A tyrosine on a strand, a short way along the chain from two acidic loop residues, is the landmark of this site. It belongs to a Bet v I/Major latex protein domain-containing protein from Triticinae, and our binder is a 70-residue minibinder. Every structure and outcome here is a model's prediction, not a laboratory measurement.

Target, possibly one domain of the protein: MASQLVESHRAGAEVHKGNDICKKKTIELLEELDLPKGLFPMDDIEEVGHNCESGFVWMLQKKKNEHMFNKLNQTVSYDTEVTAFVEKGKMKKVTGVKVEDLYSLVEVYVDESSANEVTIKTDNGLSDIHDAAVFAPGE

Starting binder: SSLFSVPLDLMKEVREALEKKGYKRIPLFGEDEGQVLVFQKGNKIVRIERSDDPEELIDQLREILKELEQ

Residues discussed with numbers below 60 are the binder's; higher numbers, such as the landmark Tyr103, are the target's. Each round mutates the template, the best design so far, which stays in place until a variant beats it.

## Round 1: Ser2 and Lys12

Problem: Ser2, in the binder's opening loop, hydrogen-bonds to the target's Asp128. Lys12, in helix 1, rests against Met68 and hydrogen-bonds to Asn73. What does S2N/K12R do?

Solution: Predicted affinity falls. The model cannot place the variant with confidence, so although both mutations keep the general chemistry, we cannot tell which is responsible.

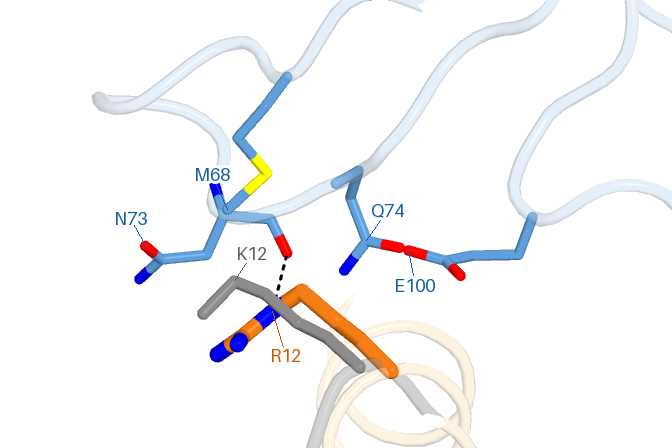
K12R near the target's Met68, Asn73, Gln74 and Glu100, with the old side chain gray, the new one orange and target residues blue. Dashes in these pictures mark polar contacts in a single prediction; some don't hold up in repeat predictions, and the text doesn't count them.

## Round 2: Glu19

Problem: Glu19, in helix 1, has no lasting contact with the target. Does the charge reversal E19R matter?

Solution: It is predicted to be deleterious. Arg19 makes no steady contact either, so the contacts leave this result unexplained.

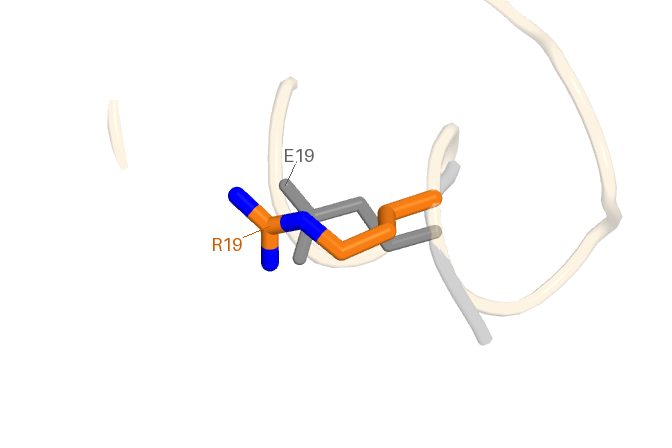
E19R, with no target residue near enough to draw.

## Round 3: Leu8 and Leu57

Problem: Leu8 in helix 1 lies against Gln74 and Tyr103, and Leu57 in helix 2 also meets Tyr103. How does L8N/L57V fare?

Solution: The variant is predicted to bind much more weakly, and no reliable complex emerges. A polar amide at position 8 may spoil a nonpolar contact, though the valine could contribute.

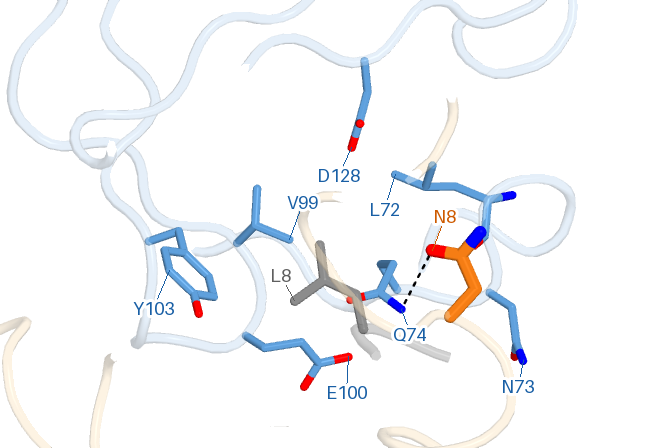
L8N among the target's Gln74, Val99, Glu100 and Tyr103.

## Round 4: Phe4 and Ser5

Problem: In helix 1, Phe4 covers Tyr103, Asn124 and Leu126, while Ser5 only grazes Gln74 and Asp128. What follows from F4H/S5A?

Solution: Predicted affinity drops sharply, and the binder's placement becomes uncertain. Histidine may be too polar for the patch around Leu126, but the loss of the serine hydroxyl is also a candidate.

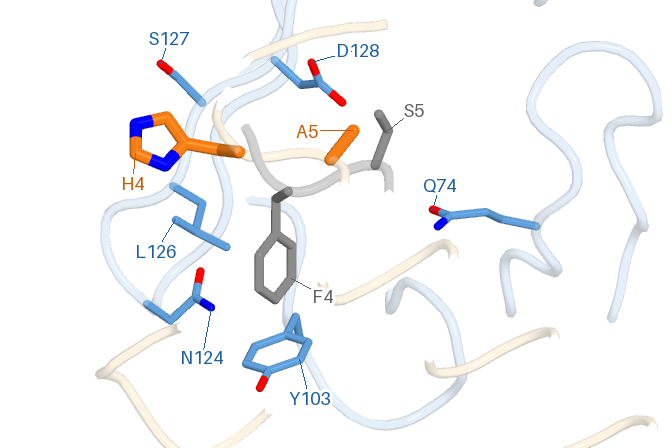
F4H/S5A beside the target's Tyr103, Leu126 and Asp128.

## Round 5: Pro7 and Arg15

Problem: Pro7 sits in helix 1 without steady target contact, and Arg15 forms a salt bridge with Glu100. What should we expect of P7A/R15K?

Solution: Predicted affinity rises, and both mutations enter the template. Lys15 pairs with both Glu100 and Asp101. Phe4 adds Thr122, Ser5 hydrogen-bonds to Asp128, and the Leu8 backbone bonds to Gln74. Ala7 stays clear of the target but may steady the helix, so the credit cannot be divided.

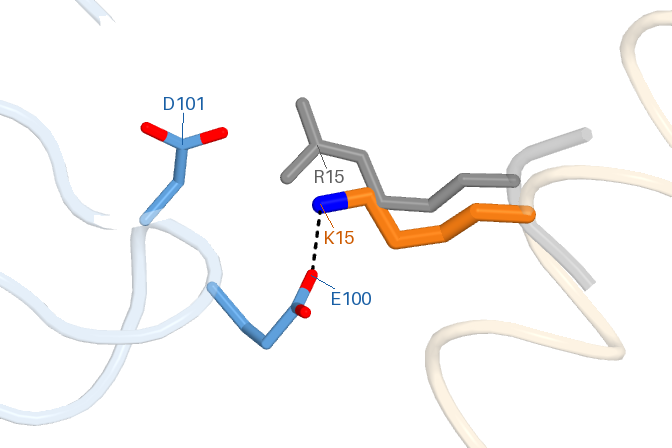
R15K beside the target's Glu100 and Asp101.

## Round 6: Phe4 and Arg50

Problem: Phe4 touches Tyr103, Thr122, Asn124 and Leu126. Arg50, in a loop, lies against Leu102 and Tyr103, bonds to the Leu102 backbone and pairs with Asp123. How does F4W/R50Y compare?

Solution: It is inferior by the score. Trp4 loses Thr122, and the Ser5 bond to Asp128 disappears. Tyr50 hydrogen-bonds to Asp123 and the Asn124 backbone, but these neutral bonds may not repay the lost salt bridge.

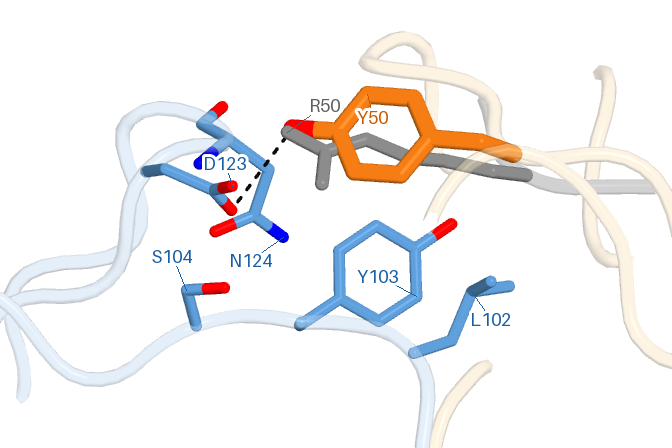
R50Y near the target's Leu102, Tyr103, Asp123 and Asn124.

## Round 7: Phe4 and Lys44

Problem: Phe4 still spans Tyr103, Thr122, Asn124 and Leu126, while Lys44 in strand 2 has no regular target partner. What about F4L/K44E?

Solution: The variant is predicted to bind more tightly and becomes the template. Leu4 gives up Asn124 but reaches Ser127 and Asp128, and the Asp52 backbone now bonds to Asn124, although Leu8 loses Gln74 and Tyr103. Leucine may fit better than a flat ring. Glu44 makes no steady contact, but an indirect contribution remains possible.

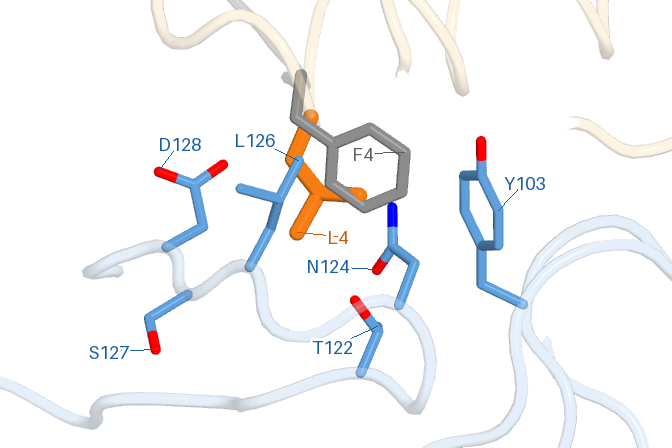
F4L among the target's Tyr103, Thr122, Leu126, Ser127 and Asp128.

## Round 8: Ser2

Problem: Ser2 hydrogen-bonds to the target's Asp128. What happens with S2V alone?

Solution: Predicted affinity decreases steeply. Val2, lacking a hydroxyl, no longer holds the target. Ser1 picks up contacts from Leu126 to Asp128, but Leu4 loses Thr122 and Ser127, and Asp52 loses its backbone bond to Asn124. The serine probably helps position the binder's N-terminus.

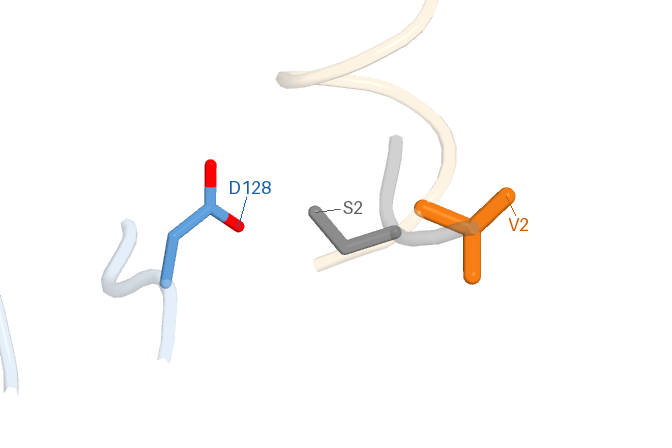
S2V beside the target's Asp128.

## Round 9: Lys15

Problem: Lys15 forms salt bridges with Glu100 and Asp101 and hydrogen-bonds to the Glu100 backbone. What is the effect of K15E?

Solution: It is predicted to be strongly deleterious. Glu15 puts a negative charge next to Glu100, and both salt bridges vanish. Repulsion in place of attraction is the likely cause, and contacts gained by Leu8 and Lys12 do not compensate.

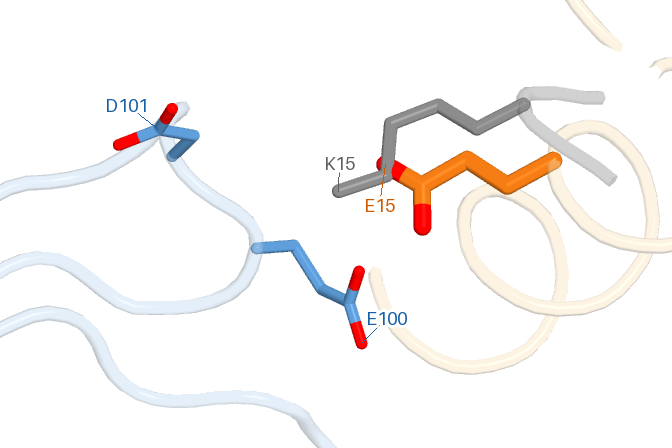
K15E facing the target's Glu100 and Asp101.

## Round 10: Leu37 and Arg50

Problem: Leu37 in strand 1 just brushes Asp101. Arg50 rests on Leu102 and Tyr103 and pairs with Asp123. Where does L37Q/R50W land?

Solution: It is far inferior by the score. Gln37 bonds to the Asp101 backbone, and Trp50 bonds to the Leu102 backbone while keeping the packing. However, the Asp123 salt bridge and the Asp52 backbone bond to Asn124 are gone. As in round 6, losing the charge at position 50 is a plausible, unisolated cause.

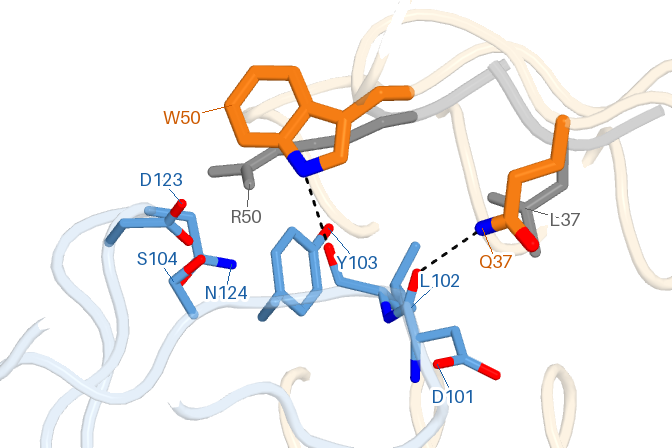
L37Q/R50W near the target's Asp101, Leu102, Tyr103 and Asp123.

## Round 11: Leu8 and Leu57

Problem: Leu8 now lies against Val99 and Glu100, and Leu57 against Leu102 and Tyr103. What does L8E/L57V bring?

Solution: Predicted affinity falls a long way, with no trustworthy docking. A carboxylate would probably suit neither nonpolar Val99 nor acidic Glu100, but L57V again clouds the attribution.

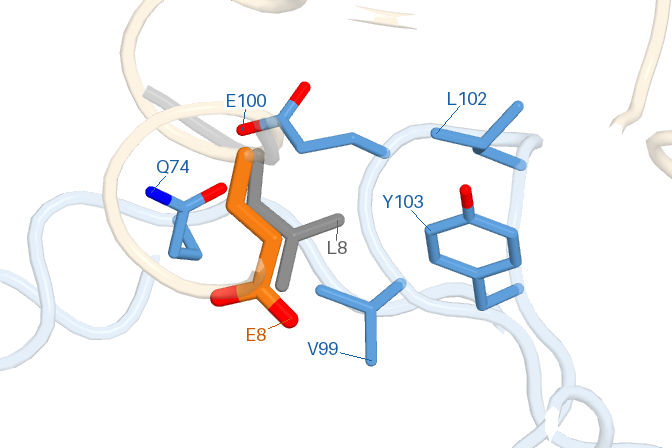
L8E, laid onto the template's pose, near the target's Val99, Glu100 and Tyr103.

## Round 12: Leu8 and Lys12

Problem: Leu8 contacts Val99 and Glu100, and Lys12 leans on Asn73 and Glu100. How does L8S/K12R turn out?

Solution: The variant is predicted to bind far more weakly, and its position is unresolved. Small, polar serine would leave much of the leucine's space empty. With Leu57 untouched this time, suspicion of position 8 grows.

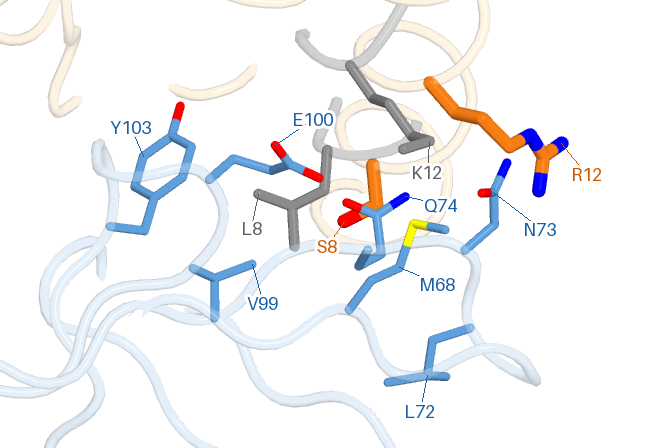
L8S/K12R near the target's Asn73, Gln74, Val99 and Glu100.

## Round 13: Leu8 and Lys15

Problem: Leu8 sits against Val99 and Glu100, and Lys15 bridges Glu100 and Asp101. What do we get from L8V/K15R?

Solution: Predicted affinity decreases greatly, and the model finds no convincing arrangement. The starting design carried Arg15, so valine is the likelier cause. It is nonpolar, but shorter than leucine and less comfortable in a helix.

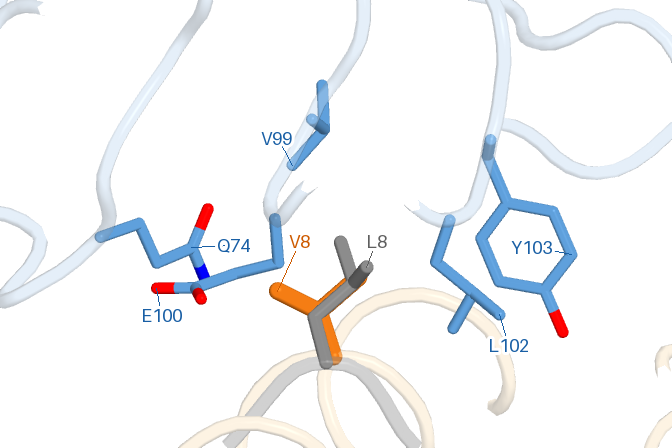
L8V beside the target's Gln74, Val99, Glu100 and Tyr103.

## Round 14: Leu4 and Leu8

Problem: Leu4 touches Tyr103, Thr122 and Leu126 through Asp128, while Leu8 meets Val99 and Glu100. What is the verdict on L4M/L8Q?

Solution: The pair is predicted to be highly deleterious, leaving no dependable complex to inspect. Methionine stays nonpolar, so glutamine's polar tip is the more natural suspect, though neither is tested alone.

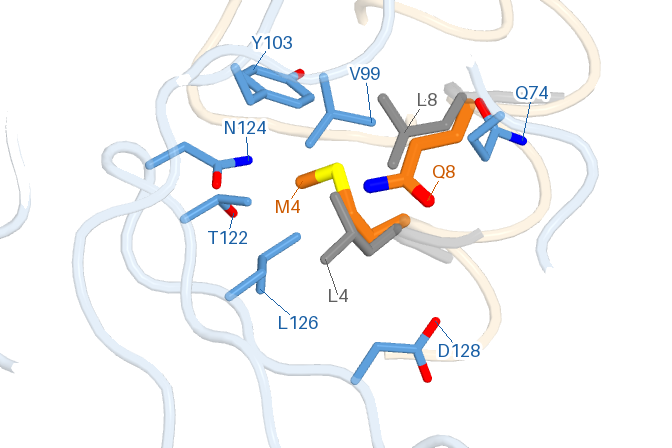
L4M/L8Q, laid onto the template's pose, near the target's Val99, Tyr103 and Leu126.

## Round 15: Leu8 and Met11

Problem: Leu8 contacts Val99 and Glu100, and Met11, a helical turn away, contacts Glu100 and Leu102. How do the aromatic rings of L8F/M11Y perform?

Solution: The variant is much inferior by the score. Phe8 adds Gln74, Leu102 and Tyr103, and Tyr11 keeps methionine's partners. Yet Asp9 loses its hydrogen bond to Gln74, and Lys15 its bond to the Glu100 backbone. The extra bulk may disturb how the helix sits.

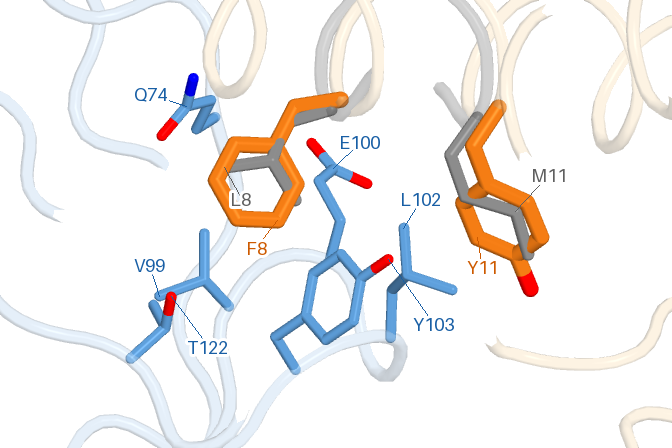
L8F/M11Y against the target's Gln74, Val99, Glu100, Leu102 and Tyr103.

## Round 16: Asp9 and Lys12

Problem: Asp9 in helix 1 hydrogen-bonds to Gln74, and Lys12 lies against Asn73 and Glu100. What does D9N/K12R change?

Solution: Predicted affinity increases, and both mutations are carried forward. Asn9 only skims Leu72, Asn73 and Gln74. Arg12 hydrogen-bonds to Thr75 and stays against Glu100, while Leu8 regains Gln74 and Tyr103. Shedding a negative charge may help on this acidic surface. K12R also appears in rounds 1 and 12, which suggests that its partners cause those losses.

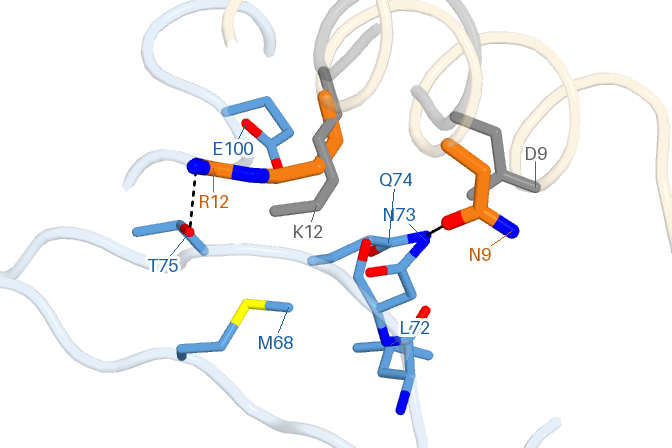
D9N/K12R near the target's Asn73, Gln74, Thr75 and Glu100.

## Round 17: Leu4 and Leu37

Problem: Leu4 rests on Tyr103 and Leu126 through Asp128, and Leu37 lightly touches Glu100, Asp101 and Leu102. What comes of L4Y/L37R?

Solution: The variant is predicted to bind much more weakly. Tyr4 hydrogen-bonds to Thr122 but loses Ser127. Arg37 pairs with Asp101, yet approaches the target's positive Lys98, while Lys15 loses its Asp101 salt bridge and Arg25 its packing there. The new arginine may simply compete with existing partners.

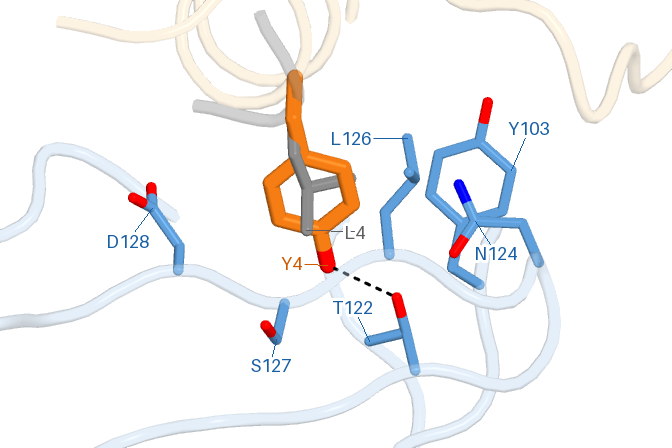
L4Y among the target's Tyr103, Thr122, Leu126 and Asp128.

## Round 18: Leu4 and Leu57

Problem: Leu4 covers Tyr103 and Leu126 through Asp128, and Leu57 contacts Leu102 and Tyr103. How does L4S/L57I rank?

Solution: Predicted affinity falls markedly, and the binder shifts on the target. Ser4 bonds to Asn124 but loses Ser127 and Asp128, Ser5 releases Asp128, and Ile57 keeps only Leu102. Serine is probably too small to anchor this end of the helix, though isoleucine may share the blame.

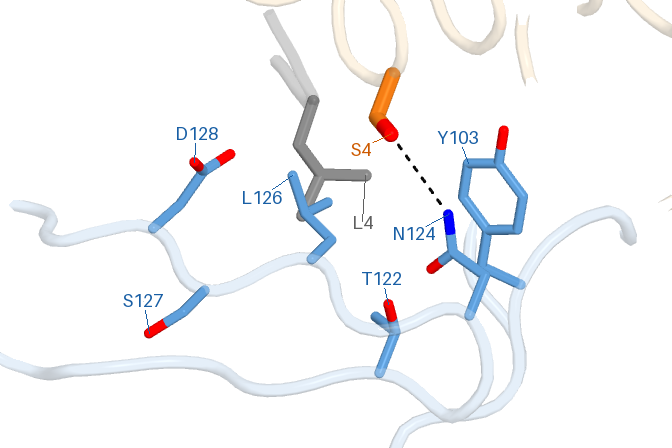
L4S near the target's Tyr103, Asn124, Leu126 and Asp128.

## Round 19: Leu57

Problem: Leu57 in helix 2 lies against the target's Leu102 and Tyr103. What does L57Q do by itself?

Solution: It is predicted to be beneficial and joins the template. Gln57 touches only Leu102, and Leu8 also loses Tyr103, so the contacts do not explain the gain. Position 57 evidently need not be hydrophobic.

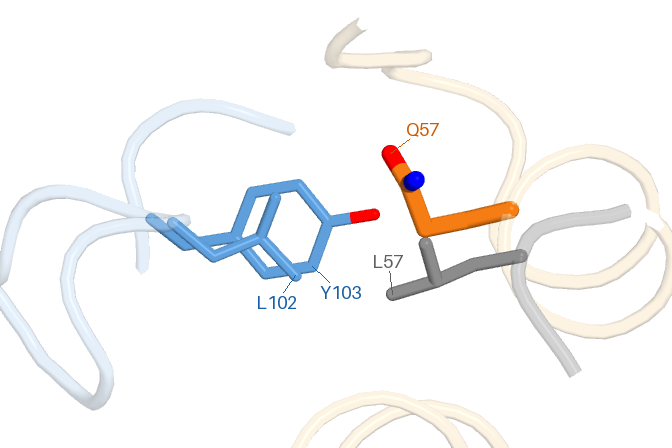
L57Q beside the target's Leu102 and Tyr103.

## What the target wants

The best design carries F4L/P7A/D9N/K12R/R15K/K44E/L57Q. It is predicted to bind far more tightly than the start, with a confidently modelled interface.

Final binder: SSLLSVALNLMREVKEALEKKGYKRIPLFGEDEGQVLVFQKGNEIVRIERSDDPEEQIDQLREILKELEQ

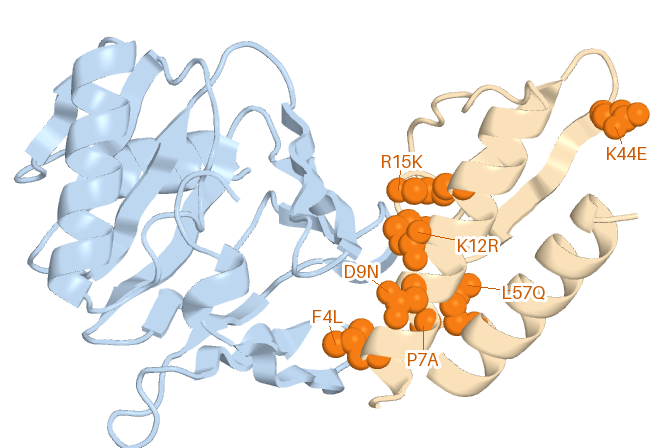
The whole final complex, with the target pale blue, the binder pale orange and side chains that differ from the start as orange spheres.

The predictions favor a helix 1 anchored by two leucines: Leu4 against Tyr103, Thr122 and Leu126 through Asp128, and Leu8 against Val99 and Glu100. Every variant replacing either leucine scores far worse, though each carries a second mutation. Met11, Pro54 and Gln57 add packing against Leu102 or Leu126.

They also favor positive side chains facing the acidic loops: Lys15 at Glu100 and Asp101, Arg25 at Asp101, and Arg50 at Asp123. Polar groups complete the interface, with Ser5 bonding to Asp128, Asn9 to Gln74, Arg12 to the Asn73 backbone, and the backbones of Ser51 and Asp52 to Tyr103 and Asn124. Serine is preferred to valine at position 2, although it is not among the final model's contacts.

The predictions argue clearly against an acid at position 15 and, less directly, against an aromatic replacement for Arg50, another cation crowding Asp101, or a larger, smaller or polar substitute for either anchoring leucine.